# Nanobody design against a Planctomycetota response regulatory domain

The target was a response regulatory domain-containing protein from unclassified Planctomycetota.

Target sequence: MVSEQKRILAVDDNGAMLKVVRFTLERAGFHVTTARNGREAWDLLQREDFDLVLTDYQMPEMTGETLSRRMREVERLRDVPIIILSAKGLEINLDRLLAELKIHEIVLKPFSPSGLVATVEACLDKEARVV

Starting nanobody, numbered sequentially rather than by an antibody scheme: QVQLQESGGGLVQAGDSLRLSCAASGRTSAIATMGWFRQAPGKEREFVAASGLSTYYADSVKGRFTISRNNAKNTVYLQMNSLKPEDTAVYYCVASYNYYYGAPQYAALYRYWGQGTQVTVSS

A model of the two together, with the target as the first chain:
Amino acid sequence: MVSEQKRILAVDDNGAMLKVVRFTLERAGFHVTTARNGREAWDLLQREDFDLVLTDYQMPEMTGETLSRRMREVERLRDVPIIILSAKGLEINLDRLLAELKIHEIVLKPFSPSGLVATVEACLDKEARVV
Amino acid sequence: QVQLQESGGGLVQAGDSLRLSCAASGRTSAIATMGWFRQAPGKEREFVAASGLSTYYADSVKGRFTISRNNAKNTVYLQMNSLKPEDTAVYYCVASYNYYYGAPQYAALYRYWGQGTQVTVSS
Repeated sequence: MVSEQKRILAVDDNGAMLKVVRFTLERAGFHVTTARNGREAWDLLQREDFDLVLTDYQMPEMTGETLSRRMREVERLRDVPIIILSAKGLEINLDRLLAELKIHEIVLKPFSPSGLVATVEACLDKEARVV
Repeated sequence: QVQLQESGGGLVQAGDSLRLSCAASGRTSAIATMGWFRQAPGKEREFVAASGLSTYYADSVKGRFTISRNNAKNTVYLQMNSLKPEDTAVYYCVASYNYYYGAPQYAALYRYWGQGTQVTVSS
């Protein structure tokens, strides 16, 4: 019997980061689709279903915040888990994102591979955050 | 997947010491960082200390508080010496699957929070 593989959209304008994220999550058993910016990610979200979106915060053209806000405005995407990858120094915005946009987790770069996998698994299990 | 249970809070007098403990259960092998925040009445939650790759302290507690950790027991401790009335707060144990390189103070980074334990320091 074959279990359905969870599908992750990984969004980052840094191609090397995307390769690391893809390799890490694929080894853990996930299907990973990548996007180099928010516009590309948005186009993919219109065409395919994903179980989780993992997105960088600071990207040209469309930030992870703008992408997340657009997702929450569409019924089909409203409850898809979102993880933000963030550089140090975004505390104020990140607190607001958790409260307003139902962001499931914020992961600082650089991240450990096992930490990233554990975070994705926790978000897919729909564990409640206490904030 | 992770549950945190604090213990050791109570009422003490200024100058006293108190030791808080927090035991983690569930998926504990993935925990990278454990720490403590506190919240005084009417105030925002405030970072106290974190233990990950290094230890980190808020300036207000440096030299008085010591964080330590027993990974075999999945337990973090906060030794609080020379307590002051302004240390009065609910103390929350926190945990994350990620390390925070020089930036452990942001509450938004911690997925798991305990229910809190009250520490009251009277003058």

All structures and binding changes here were computed, and none was measured.

## CDR3 against the target's helices and strand

The first mutant carried Y97W, replacing a CDR3 tyrosine that rested on A118 in a target helix. With Y97W in place, the binder was predicted to underperform the starting design, which remained the incumbent. The mutant could not be placed reliably on the target, so its contacts were unknown. The larger indole ring may have been hard to fit against the helix.

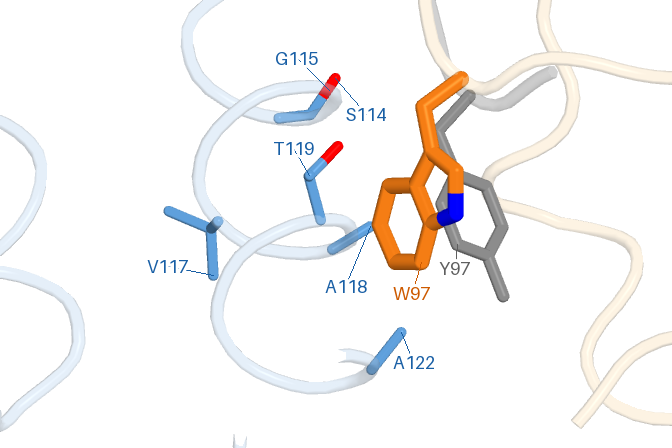
Y97W laid onto the earlier pose near target G115, A118 and T119, with the old side chain gray, the new one orange and target residues blue. These views use one predicted model apiece and draw its polar contacts as dashes; the discussion ignores those that don't recur across predictions.

L109F changed a CDR3 leucine that lay against I106 and L108 of a target strand. Predicted affinity was lower than the incumbent's. No dependable pose emerged, but since both side chains are hydrophobic, the size or rigidity of the ring was a plausible cause.

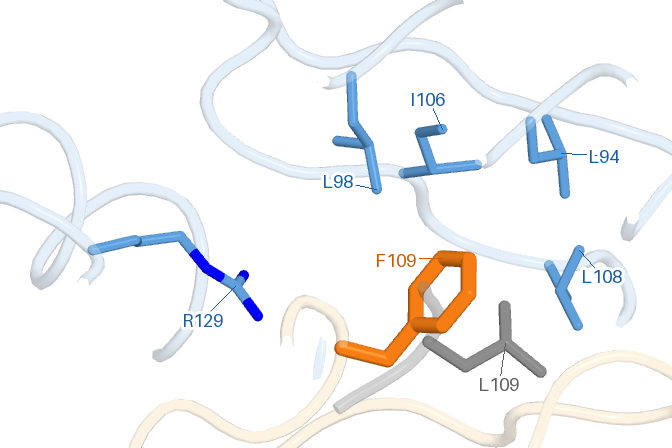
L109F beside target L94, L98, I106 and L108.

Y100L replaced a CDR3 tyrosine that also leaned on target L108. Modelled binding after Y100L was far stronger, and this mutant became the incumbent. The leucine only grazed L108, but binder N98 exchanged its hydrogen bond to target T119 for bonds to the backbone of target I106 and L108. Binder Y97 gained contact with T119, while binder R111 lost its bond to the target H104 backbone. Removing the ring probably let neighboring residues settle along the strand.

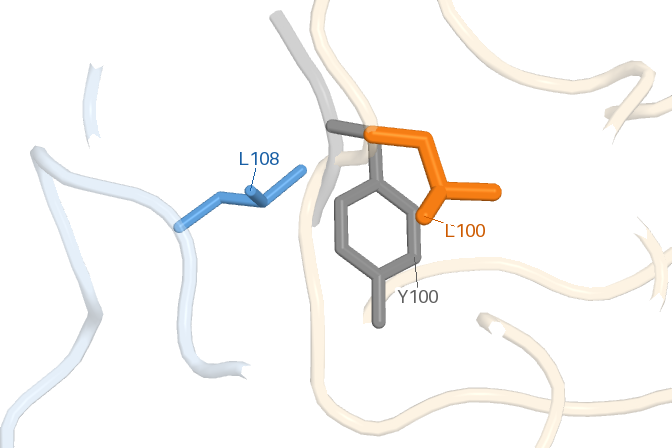
Y100L next to target L108.

## CDR3 and the target loops around P110 and G89

Y101R/Y106G altered two CDR3 tyrosines. Y101 had touched target L108 and P110 and hydrogen-bonded to the P110 backbone, while Y106 had covered target L94. The variant was expected to bind less avidly than the incumbent. R101 kept only the packing against P110, and G106 made no lasting contact. Lost aromatic surface could explain the result, though the cost could not be assigned to either substitution.

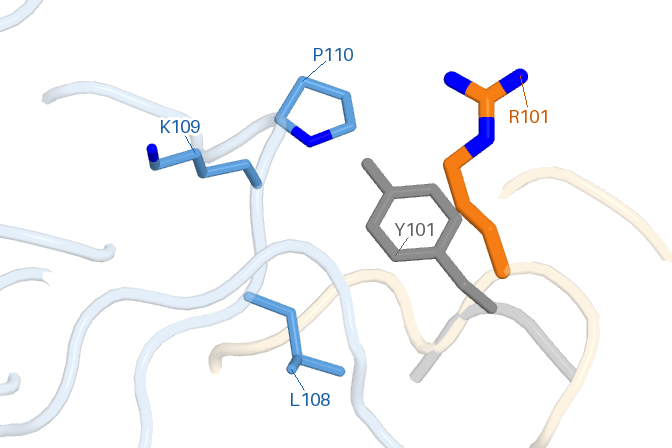
Y101R with target L108, K109 and P110.

G102D/Y106R changed a CDR3 glycine with no persistent contact, along with the tyrosine on target L94. With both applied, predicted binding was enhanced, and the pair was carried forward. D102 hydrogen-bonded to the target G89 backbone and touched L90. R106 still lay on L94 and also bonded to the backbone of target G89, L90 and I92.

Nearby, binder Y97, Y101 and A103 gained contact with target G115, K109 and G89, respectively, while binder N98 stopped packing against target L108. Exposed loop backbone offers partners to polar side chains, which may have favored this pair.

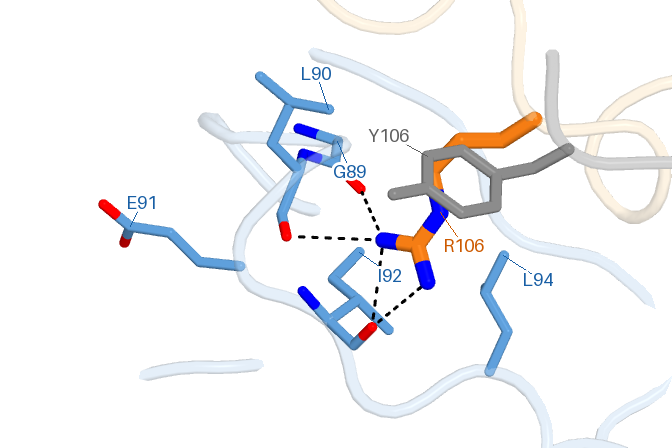
Y106R alongside target G89, L90, I92 and L94.

## Target E105 and the hydrophobic patch at L94

R111H replaced a CDR3 arginine that formed a salt bridge with target E105, bonded to the H104 backbone and touched A122, though it sat near the like charge of target R129. Carrying R111H, the binder was impaired in computed binding relative to the incumbent. The histidine made only a hydrogen bond to E105. Arginine's reach and charge apparently outweighed any repulsion from R129.

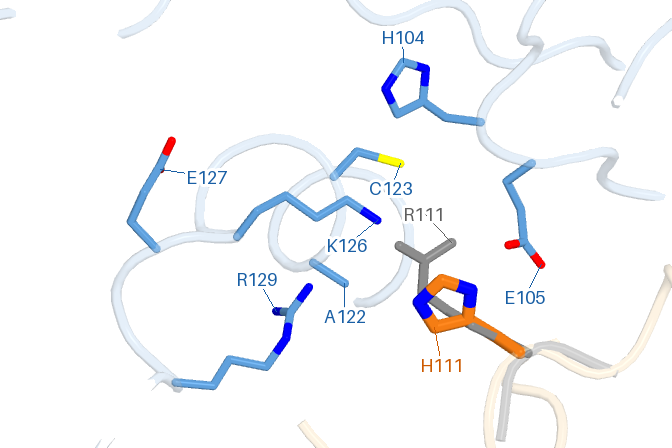
R111H among target H104, E105, A122 and R129.

A103M/A108M enlarged two CDR3 alanines. A103 had contacted target G89 and L90, and A108 had touched target L94 while its backbone bonded to target R129. With both methionines in place, the binder was predicted to outbind the incumbent, which it replaced.

M103 reached target I92, L94 and L108, and M108 spread over target L94, D95 and L98 while keeping the backbone bond. Binder R106 lost its bonds to target G89 and I92, and binder L109 lost contact with target I106. Fuller coverage of the hydrophobic patch by flexible side chains probably repaid those losses, although neither methionine was tested alone.

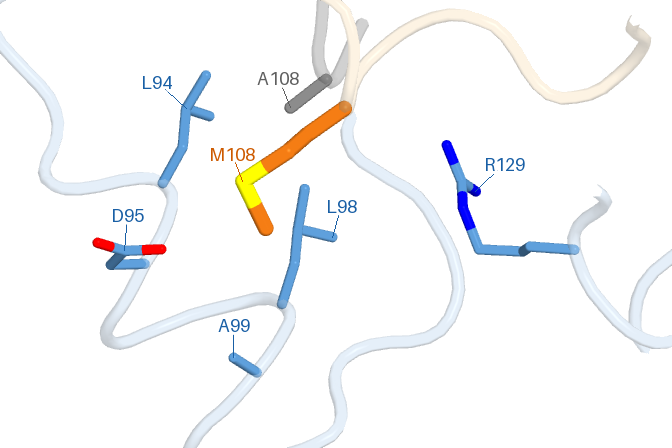
A108M against target L94, D95 and L98.

## The end of CDR3 and the target's C-terminal tail

Y110N changed a CDR3 tyrosine that only brushed target R129. Predicted affinity was far lower than the incumbent's, and the mutant had no trustworthy pose. So slight a contact did not explain so large a loss. The ring may instead have supported the conformation of CDR3.

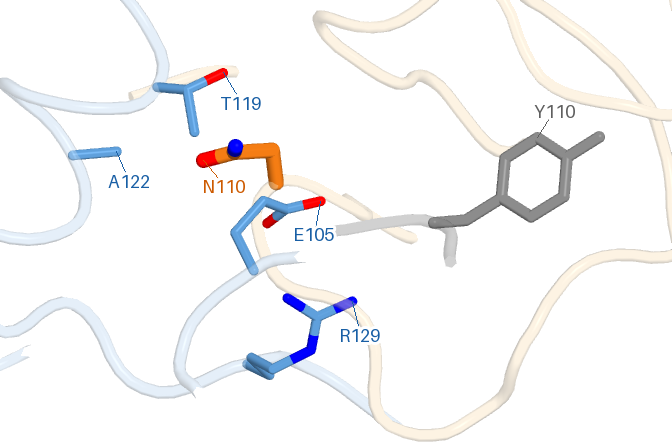
Y110N laid onto the earlier pose, with target E105, T119, A122 and R129.

Y112S shortened a CDR3 tyrosine that hydrogen-bonded to target E127. Modelled binding after Y112S was about the same, and the incumbent was kept. The serine had no stable target contact, and binder R111 came away from target A122. The bond to E127 seemed to be worth little, as is common for polar contacts that compete with water.

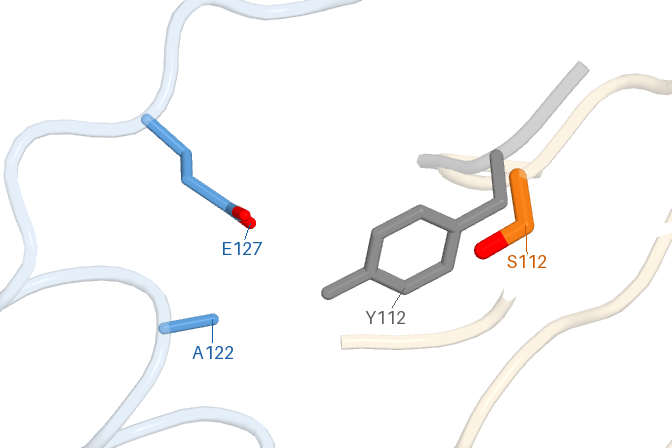
Y112S near target A122 and E127.

D102N/R111L neutralized two binder charges. D102 by then only skimmed target G89, whereas R111 still engaged target H104, E105 and A122. The variant was expected to bind less avidly than the incumbent. N102 held no steady contact, and L111 touched E105 without a salt bridge. Binder N98 switched its hydrogen bond from E105 to the target L108 backbone, and framework Q1 lost its packing against target E127. The missing salt bridge was a likely contributor, in line with R111H, but D102N may have shared the cost.

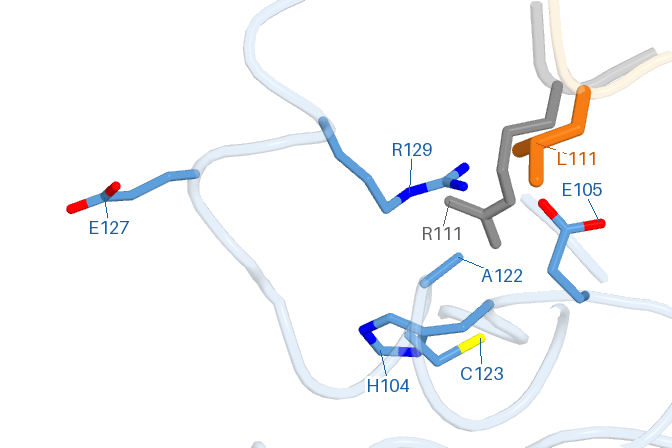
R111L facing target H104, E105 and A122.

## CDR1 and CDR3 at the A118 helix

A30V/Y97R changed a CDR1 alanine lying at the edge of target S114, G115 and A118, and the CDR3 tyrosine resting on G115 and A118. With these applied, predicted binding was greatly reduced. No reliable complex was obtained. A charged side chain may have suited this small, nonpolar surface poorly, or the valine may have crowded it.

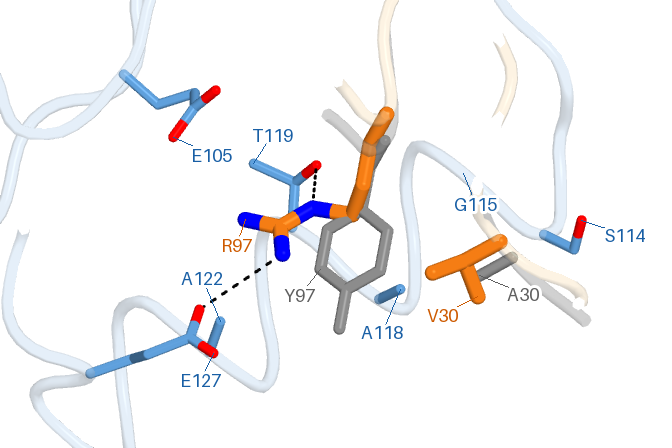
A30V and Y97R near target S114, G115, A118 and T119.

## CDR3 between target R129 and L94

Y110M substituted the binder tyrosine that lightly touched target R129. Carrying Y110M, the binder was impaired in computed binding relative to the incumbent. Methionine made only glancing contact with target R129 and V130. Binder R111 gained a salt bridge to target E127 but left A122, binder R106 regained its bond to target I92, and binder N98 shifted from target E105 to the L108 backbone. The loss was milder than with asparagine, suggesting that hydrophobic bulk partly replaced a structural role of the ring.

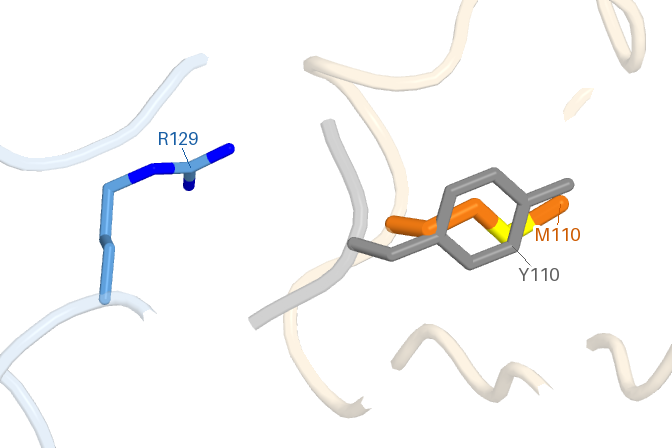
Y110M beside target R129.

L109Y replaced the binder leucine that now sat against target L94. With L109Y in place, the binder was predicted to underperform the incumbent by a wide margin. The tyrosine still touched L94, but binder R106 no longer did, binder Y101 lost target K109, and binder N98 again traded target E105 for the L108 backbone. Taken with L109F, this suggested that an aromatic ring was too bulky here and displaced its neighbors.

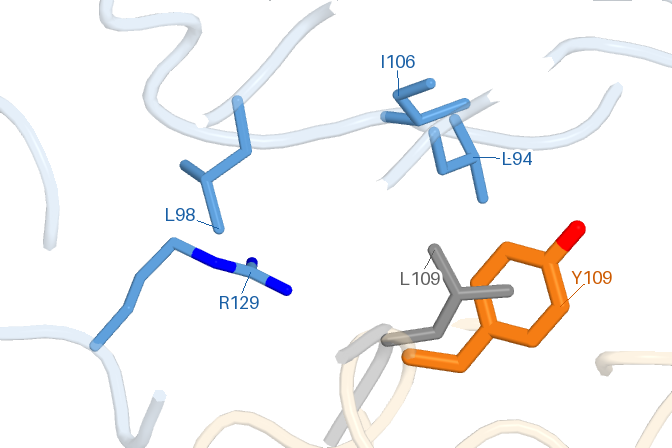
L109Y among target L94, L98, I106 and R129.

## The middle of CDR3 near target K88 and P110

D102A trimmed the binder aspartate that was in marginal contact with target G89. Predicted affinity was lower than the incumbent's. Alanine found no regular partner, and binder Y101 lost both its packing against target L108 and its bond to the P110 backbone. Binder N98 moved from target E105 to L108, and binder R106 bonded to the target I92 backbone. The aspartate may have helped to position Y101 despite doing little at the interface itself.

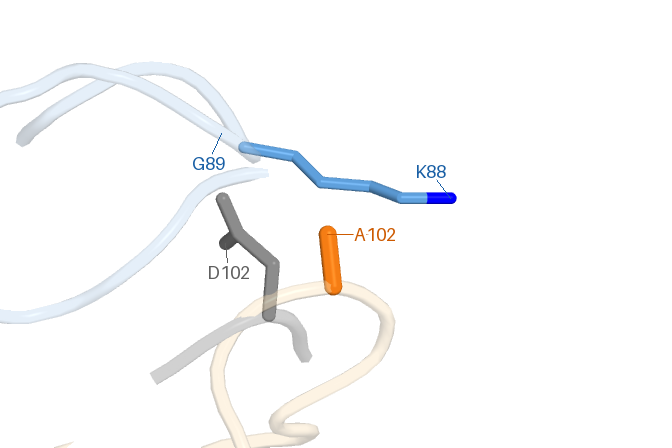
D102A near target K88 and G89.

Y101L replaced the binder tyrosine that spanned target K88, L108, K109 and P110 and bonded to the P110 backbone. Modelled binding after Y101L was weaker than the incumbent's. Leucine retained only the packing against P110, as arginine had earlier, and binder N98 once more moved from target E105 to L108. The site seemed to reward a broad ring combined with a hydrogen-bonding group.

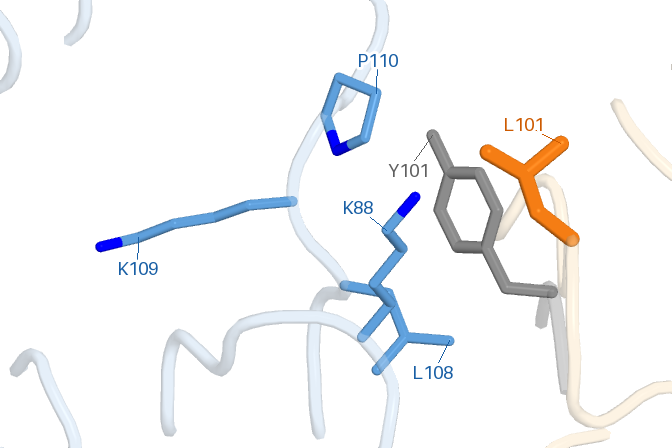
Y101L with target K88, L108, K109 and P110.

P104V changed a CDR3 proline that had no sustained contact with the target. The variant was expected to bind more avidly than the incumbent and took its place. Valine made no sustained contact either. However, binder N98 gained a hydrogen bond to target T119, and binder R111 added packing and a hydrogen bond with target H104 while leaving A122. The benefit was presumably indirect, perhaps from releasing proline's constraint on the loop backbone.

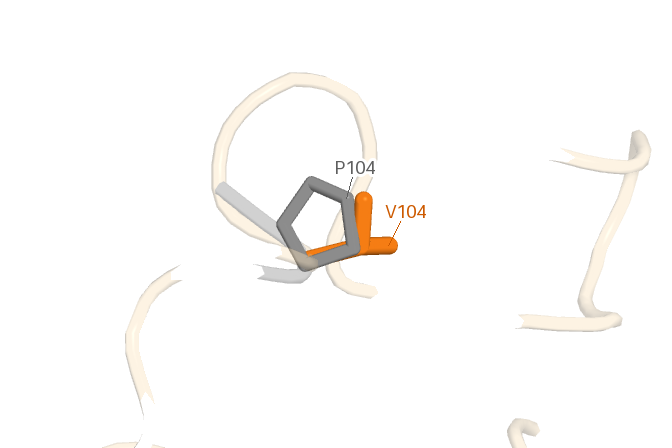
P104V, with no target residue close enough to be drawn.

## Both ends of the target's E105 to K109 strand

S96E/Y101D introduced two acidic residues into CDR3. S96 had just reached target E105, while Y101 had covered target K88 and L108 through P110. With both applied, predicted binding was sharply reduced from the incumbent's, and the pose was too uncertain to interpret. Repulsion between the new glutamate and E105 and loss of the tyrosine ring were both plausible causes.

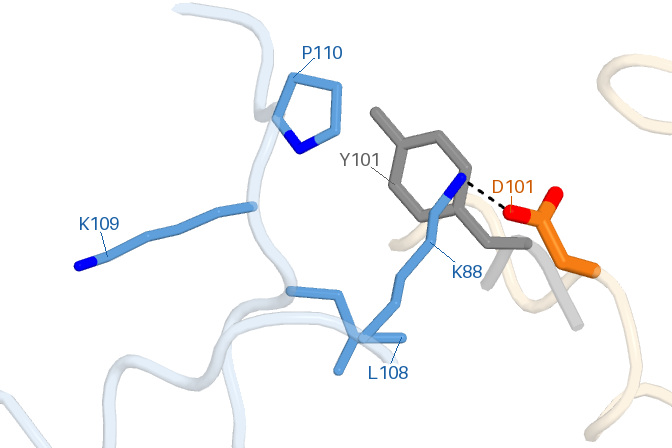
Y101D beside target K88, L108, K109 and P110.

M103N/R111L replaced the binder methionine on target L94 and L108, and the arginine that paired with target E105 and bonded to H104 and the E127 backbone. Carrying both, the binder was severely impaired in computed binding relative to the incumbent. N103 kept only L108, L111 scarcely reached target E105 and A122, and binder Y101 lost target K109. Weakening the hydrophobic patch and the polar network together probably accounted for the size of the drop.

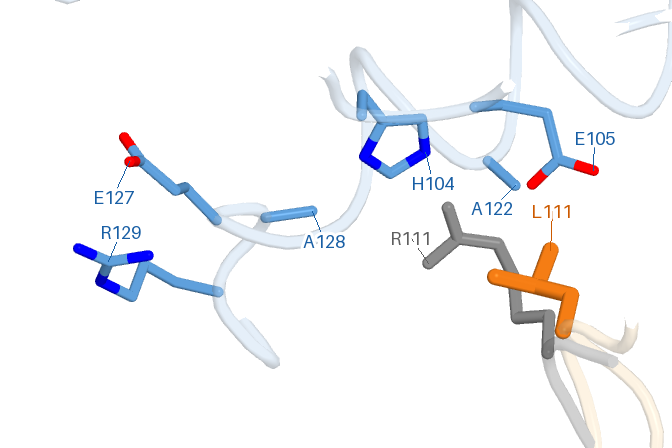
R111L among target H104, E105, A122 and E127.

## The whole interface

The best design carried Y100L/G102D/A103M/P104V/Y106R/A108M. It was predicted to bind far better than the starting nanobody, and its interface was modelled with confidence.

Final sequence: QVQLQESGGGLVQAGDSLRLSCAASGRTSAIATMGWFRQAPGKEREFVAASGLSTYYADSVKGRFTISRNNAKNTVYLQMNSLKPEDTAVYYCVASYNYLYDMVQRAMLYRYWGQGTQVTVSS

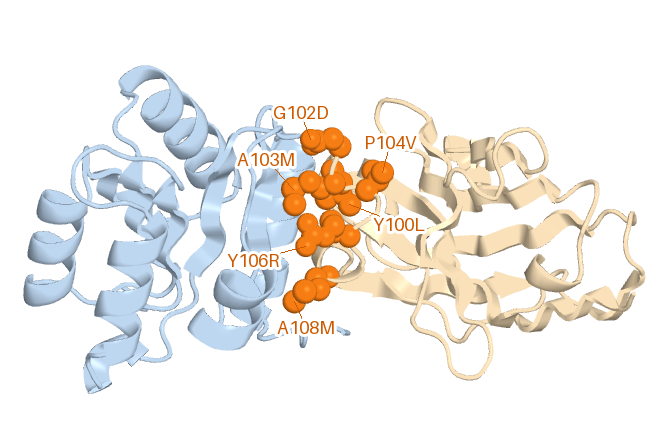
The final complex, with the target pale blue, the binder pale orange and side chains that differ from the start as orange spheres.

The predictions favored an interface carried mainly by CDR3. On the target's hydrophobic patch at L94, L98 and L108, they preferred flexible nonpolar side chains: methionines at binder positions 103 and 108, introduced together, and leucine at 109. Around target K109 and P110, they favored binder Y101 with its broad packing and its bond to the target backbone. At target H104 and E105, they favored the long, positive side chain of binder R111. Binder Y97 covered target G115 and A118, and neither mutant that replaced it did as well.

Binder positions with little direct contact also mattered. The predictions preferred leucine to tyrosine at 100, valine to proline at 104, and tyrosine to methionine or asparagine at 110. They also favored aspartate at 102, which arrived together with R106. Position 112 tolerated serine.

The changes to avoid, by these predictions, were aromatic rings at binder position 109, tryptophan at 97, and the loss of Y101, Y110 or R111. Arginine at 97, acidic residues at 96 and 101, and asparagine at 103 all occurred in strongly disfavored double mutants, so they warranted caution although their separate effects remained unknown.